The target is a bacterial DUF2442 domain-containing protein.

Target sequence: MNSMPRVTHVEAKADYVLAVTFDDGTHGEISLADRLFGPMFEPLKDPAFFAQAKVDQFGAICWPNEADIAPDALYRKIKSEQTGTVCR

Starting nanobody, numbered sequentially along the chain: QVQLQESGGGLVQPGGSLRLSCAASGFTVSNYIMYWVRQAPGEGREWVSVIFRPNDYTYYADSVKGRFTIARDNVKNTLYLLMDSLKSDDTAVYYCAALSRGRYEDQEADHWGQGTQVTVSS

All structures and binding outcomes here are computed predictions, not measurements.

## Round 1

Q: The starting nanobody is the first reference, the design to beat. What does Tyr59→Phe in its CDR2 do?

A: Predicted affinity is about the same, so the reference stands. Tyr59 rests against target Pro43, while Phe touches both Pro43 and Glu42. The hydroxyl appears dispensable.

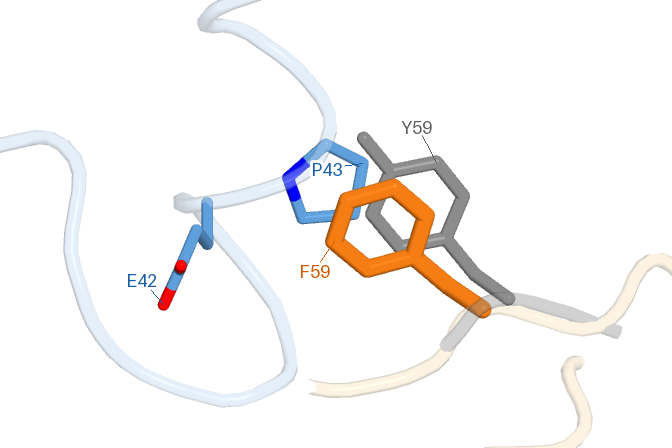
Tyr59→Phe, with the old side chain gray, the new one orange, and target Glu42 and Pro43 blue. These views use one predicted model apiece and draw its polar contacts as dashes; the description keeps to bonds found in a majority of the models.

## Round 2

Q: How does Arg53→Asn in CDR2 fare?

A: It comes out behind in the prediction. Arg53 lies against target Glu66 and forms a salt bridge with it. The shorter, neutral Asn hardly reaches Glu66, which probably explains the loss.

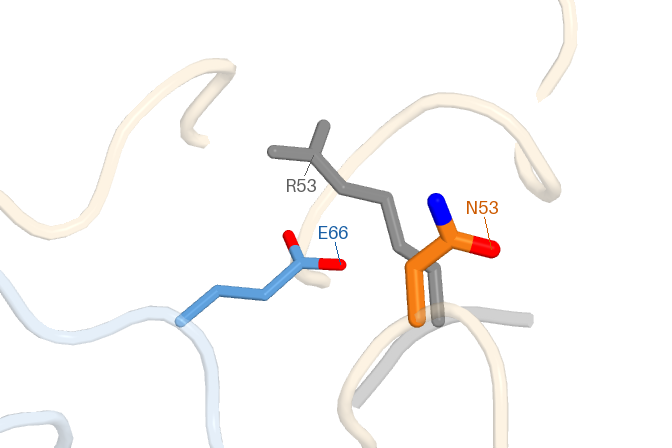
Arg53→Asn beside target Glu66.

## Round 3

Q: What follows from Phe52→Met in CDR2?

A: The modelled interaction gets weaker. Met keeps the contacts with target Met40 and Asn65 and adds Glu66, but binder Leu99 loses touch with Met40. A rigid ring may support this patch better than a flexible chain.

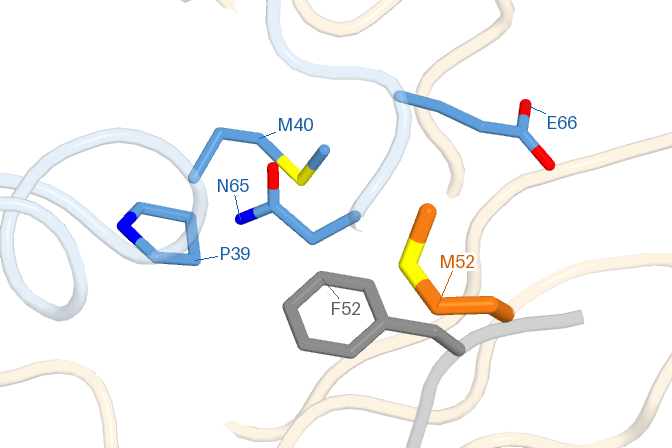
Phe52→Met with target Pro39, Met40, Asn65 and Glu66.

## Round 4

Q: What happens with Tyr59→Met/Gln107→Trp, in CDR2 and CDR3?

A: Predicted affinity is far lower. In the reference, Tyr59 meets target Pro43 and Gln107 meets target Phe41. The variant cannot be placed reliably, so its contacts are unknown, and neither change can be blamed alone.

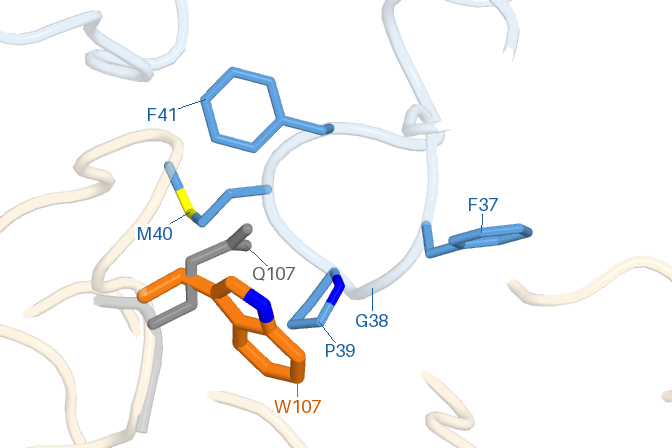
Gln107→Trp with target Phe37 through Phe41.

## Round 5

Q: What is the effect of Val50→Leu in CDR2?

A: The predicted effect is strongly negative. Val50 sits against target Pro39, and with Leu no dependable binding arrangement emerges. Both side chains are hydrophobic, so the site may lack room for the longer one.

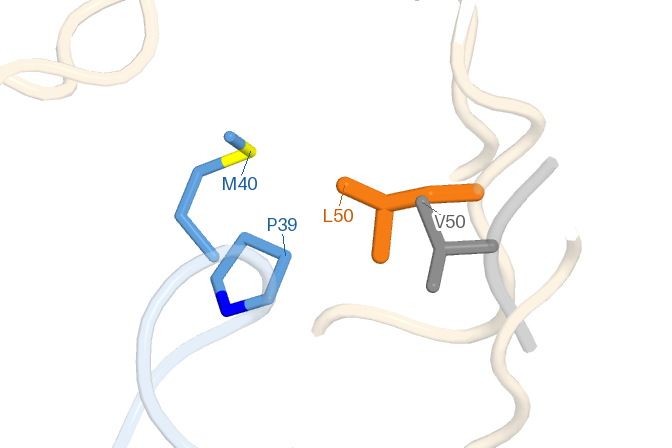
Val50→Leu near target Pro39 and Met40.

## Round 6

Q: How does Tyr35→Asn/Tyr59→Leu, in CDR1 and CDR2, compare with the reference?

A: It comes out far behind in the prediction. The tyrosines cover target Pro39 and Pro43 respectively, whereas the variant's position is uncertain. Aromatic rings stack well on proline, so losing them plausibly hurts, though the two changes cannot be separated.

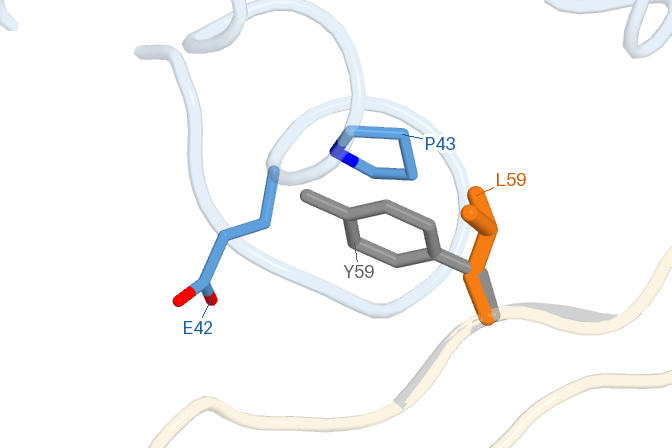
Tyr59→Leu, overlaid on the reference's pose, with target Glu42 and Pro43.

## Round 7

Q: What does Tyr104→Leu in CDR3 do?

A: The variant is predicted to bind more tightly and becomes the reference. Leu retains packing against target Arg35, Phe41 and Ile69 and the backbone hydrogen bond to Asp68. It gives up Tyr's contact with target Leu32 and hydrogen bond to Arg35. Those losses do not explain the gain, but a smaller hydrophobic group may fit more comfortably.

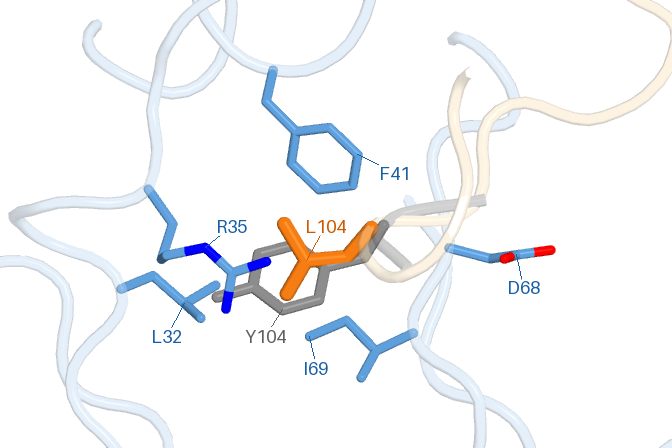
Tyr104→Leu among target Leu32, Arg35, Phe41, Asp68 and Ile69.

## Round 8

Q: With Leu104 in place, how does Val50→Ile/Gly102→His, in CDR2 and CDR3, fare?

A: The modelled interaction gets much weaker. Val50 touches target Pro39 and Gly102 bonds backbone to backbone with target Asp68, but the variant has no trustworthy placement. Both changes add bulk, so either could cause crowding.

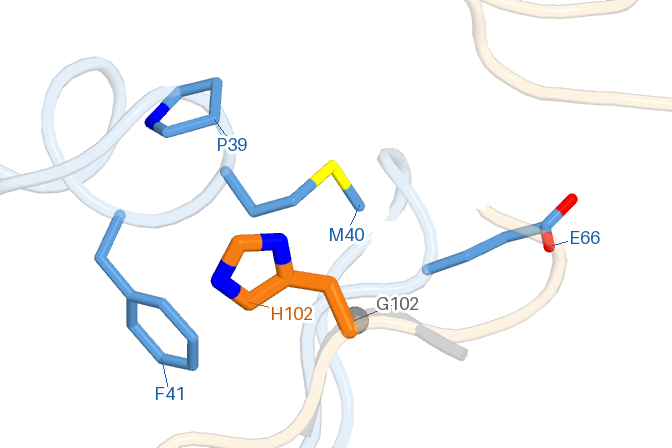
Gly102→His with target Pro39, Met40, Phe41 and Glu66.

## Round 9

Q: What comes of Ser30→Arg/Leu99→Ala, in CDR1 and CDR3?

A: Predicted affinity is lower. Position 30 makes no lasting target contact either way. Ala99 only grazes target Met40, where Leu packs, although binder Tyr35 now meets that methionine. Reduced hydrophobic cover is the likelier cause, but it is not tested alone.

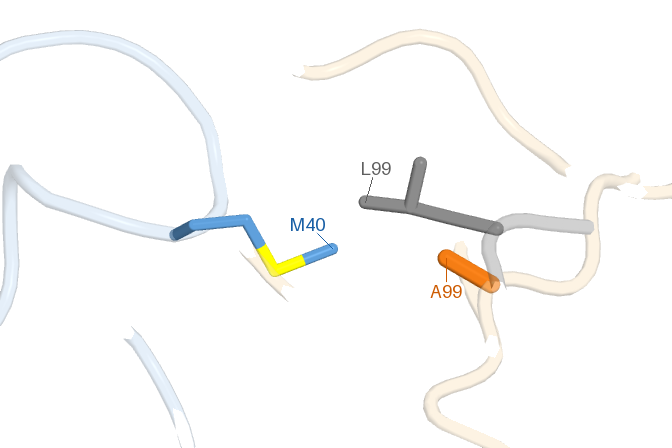
Leu99→Ala beside target Met40.

## Round 10

Q: What does Gly102→Ala in CDR3 do?

A: This variant is predicted to bind far more weakly. The backbone bond to target Asp68 survives, Ala touches target Met40 and Ala67, and binder Tyr35 also reaches Met40. Added contact need not mean better fit: the loop may depend on glycine's small size or backbone freedom.

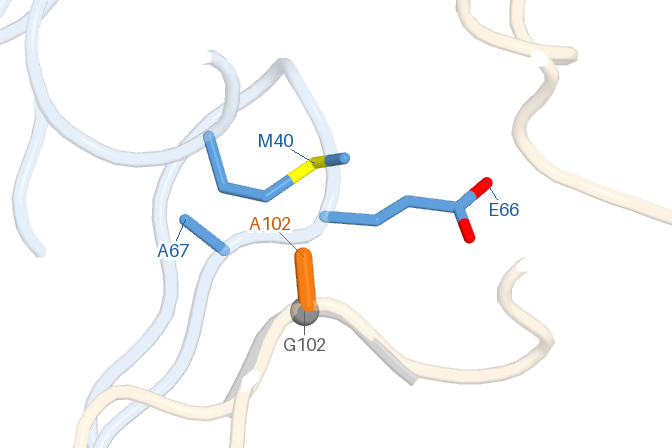
Gly102→Ala with target Met40, Glu66 and Ala67.

## Round 11

Q: How does Asn31→Asp in CDR1 compare?

A: It comes out about level in the prediction and is not kept. Neither residue steadily engages the target, so the added charge seems to matter little.

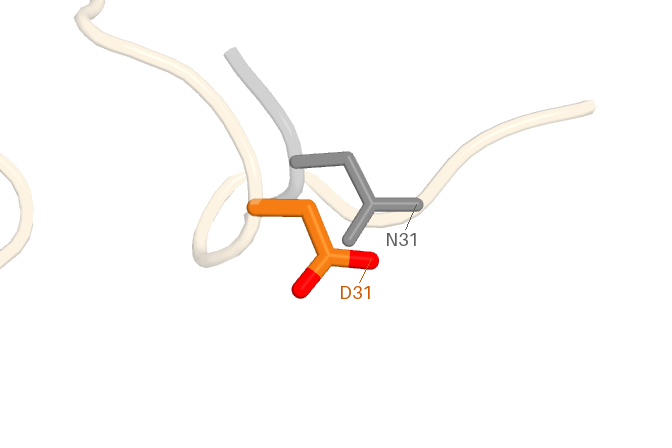
Asn31→Asp, with no target residue close enough to draw.

## Round 12

Q: What happens with Tyr35→Phe/Arg101→Tyr, in CDR1 and CDR3?

A: The predicted effect is negative. Phe35 preserves the contact with target Pro39, while Tyr101 loses arginine's salt bridge to target Asp68 and finds no steady partner. The missing charge pair is the likelier cause, though the lost hydroxyl at 35 could contribute.

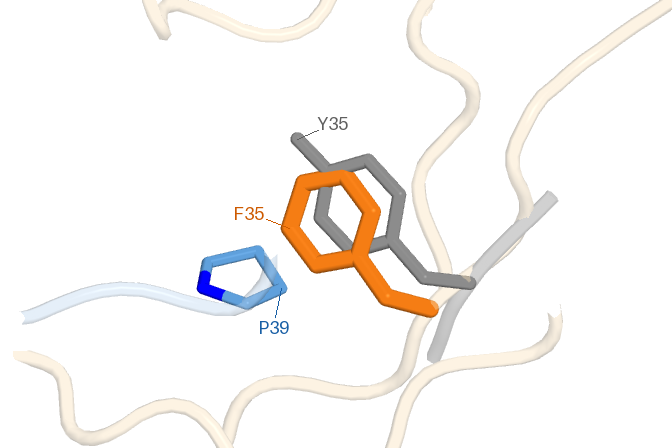
Tyr35→Phe beside target Pro39.

## Round 13

Q: What is the effect of Tyr59→Arg in CDR2?

A: Predicted affinity is lower. In the current reference, Tyr59 lies against target Glu42 and Pro43. Arg keeps only Pro43 and forms no salt bridge with Glu42, suggesting that a ring suits this spot better than a positive charge.

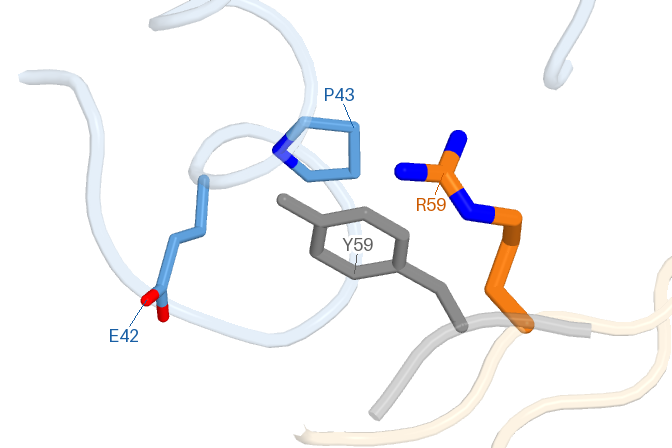
Tyr59→Arg with target Glu42 and Pro43.

## Round 14

Q: How does Phe52→Tyr in CDR2 fare?

A: The modelled interaction gets stronger, making this the new reference. The ring stays against target Met40 and Asn65, loses Pro43, and gains a hydrogen bond to the backbone of Pro39. The hydroxyl probably adds an anchor while preserving aromatic packing.

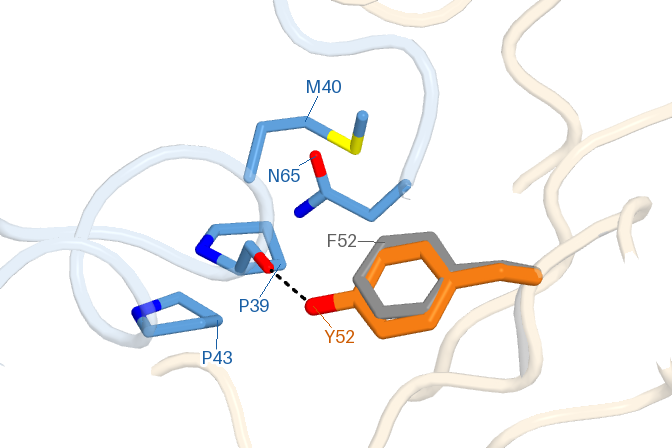
Phe52→Tyr with target Pro39, Met40, Pro43 and Asn65.

## Round 15

Q: What follows from Ile33→Phe in CDR1?

A: Predicted affinity is essentially unchanged, and Ile33 stays. Phe keeps the contact with target Met40 and adds Glu66, but binder Arg53 and Pro54 stop packing against that glutamate. Gain and loss may cancel.

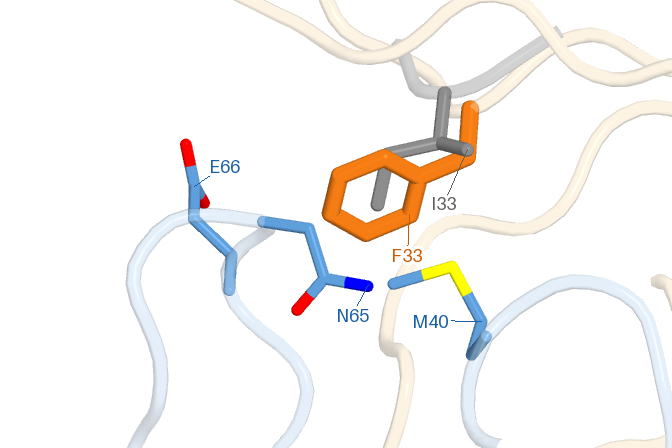
Ile33→Phe with target Met40, Asn65 and Glu66.

## Round 16

Q: What does Asn55→Gly/Tyr57→Ser in CDR2 do?

A: The pair comes out ahead in the prediction, and both changes join the reference. Neither position steadily touches the target before or after, so contacts do not explain the result. An effect on loop shape is possible, from either change or both.

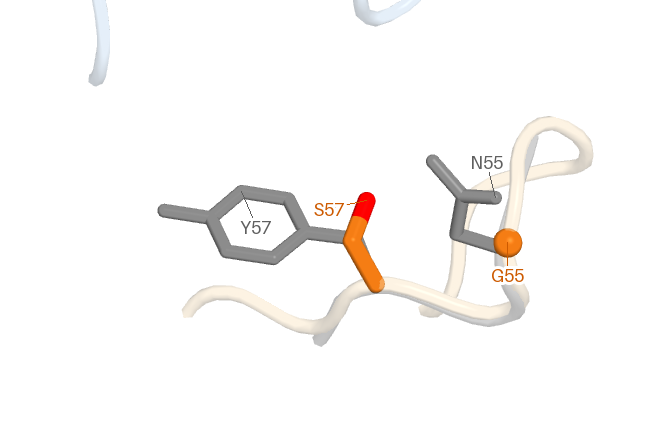
Asn55→Gly/Tyr57→Ser, with no target residue near enough to show.

## Round 17

Q: How does Val50→Asp in CDR2 compare?

A: It is predicted to bind much more weakly and is set aside. Asp still sits against target Pro39, probably burying a charge on a nonpolar surface. Binder Trp47 loses its hydrogen bond to target Glu42, and binder Arg53 its packing against target Glu66. Binder Asp62 is no longer near the like-charged Glu42, but that evidently does not compensate.

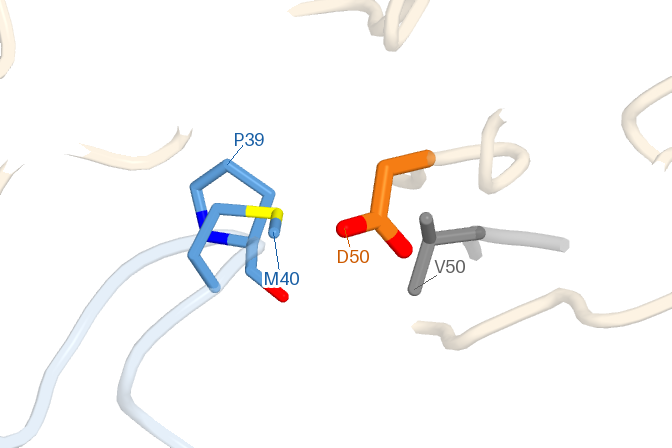
Val50→Asp near target Pro39 and Met40.

## What the predictions favor

The best design comes from round 16 and carries Phe52→Tyr/Asn55→Gly/Tyr57→Ser/Tyr104→Leu. Its predicted affinity is far higher than the starting nanobody's, and its interface is modelled with confidence.

Final sequence: QVQLQESGGGLVQPGGSLRLSCAASGFTVSNYIMYWVRQAPGEGREWVSVIYRPGDSTYYADSVKGRFTIARDNVKNTLYLLMDSLKSDDTAVYYCAALSRGRLEDQEADHWGQGTQVTVSS

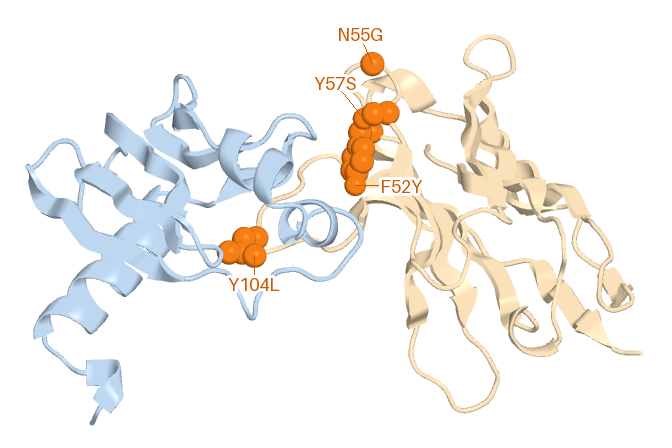
The final complex, with the target pale blue, the binder pale orange, and side chains that differ from the start as orange spheres.

The predictions favor aromatic and hydrophobic cover over the target's Gly38 to Pro43 stretch. Binder Tyr35, Trp47 and Val50 surround target Pro39, while binder Ile33, Tyr52 and Leu99 cover target Met40. Among the residues tried, the binder does best with compact Val at 50, a hydrogen-bonding Tyr at 52, and Tyr or Phe at 59.

Along the target's Glu66 to Ala70 stretch, they favor positive charge and backbone pairing. Binder Arg53 pairs with target Glu66 and binder Arg103 with target Asp68, and binder Arg101 may also help. Binder Gly102, Leu104 and Glu105 hydrogen-bond to the target's backbone, with Leu preferred over Tyr at 104 beside target Phe41 and Ile69.

The changes to avoid, by these predictions, are extra length or negative charge at binder position 50, even a methyl group at 102, loss of the ring at 52 or 59, and loss of the positive charge at 53.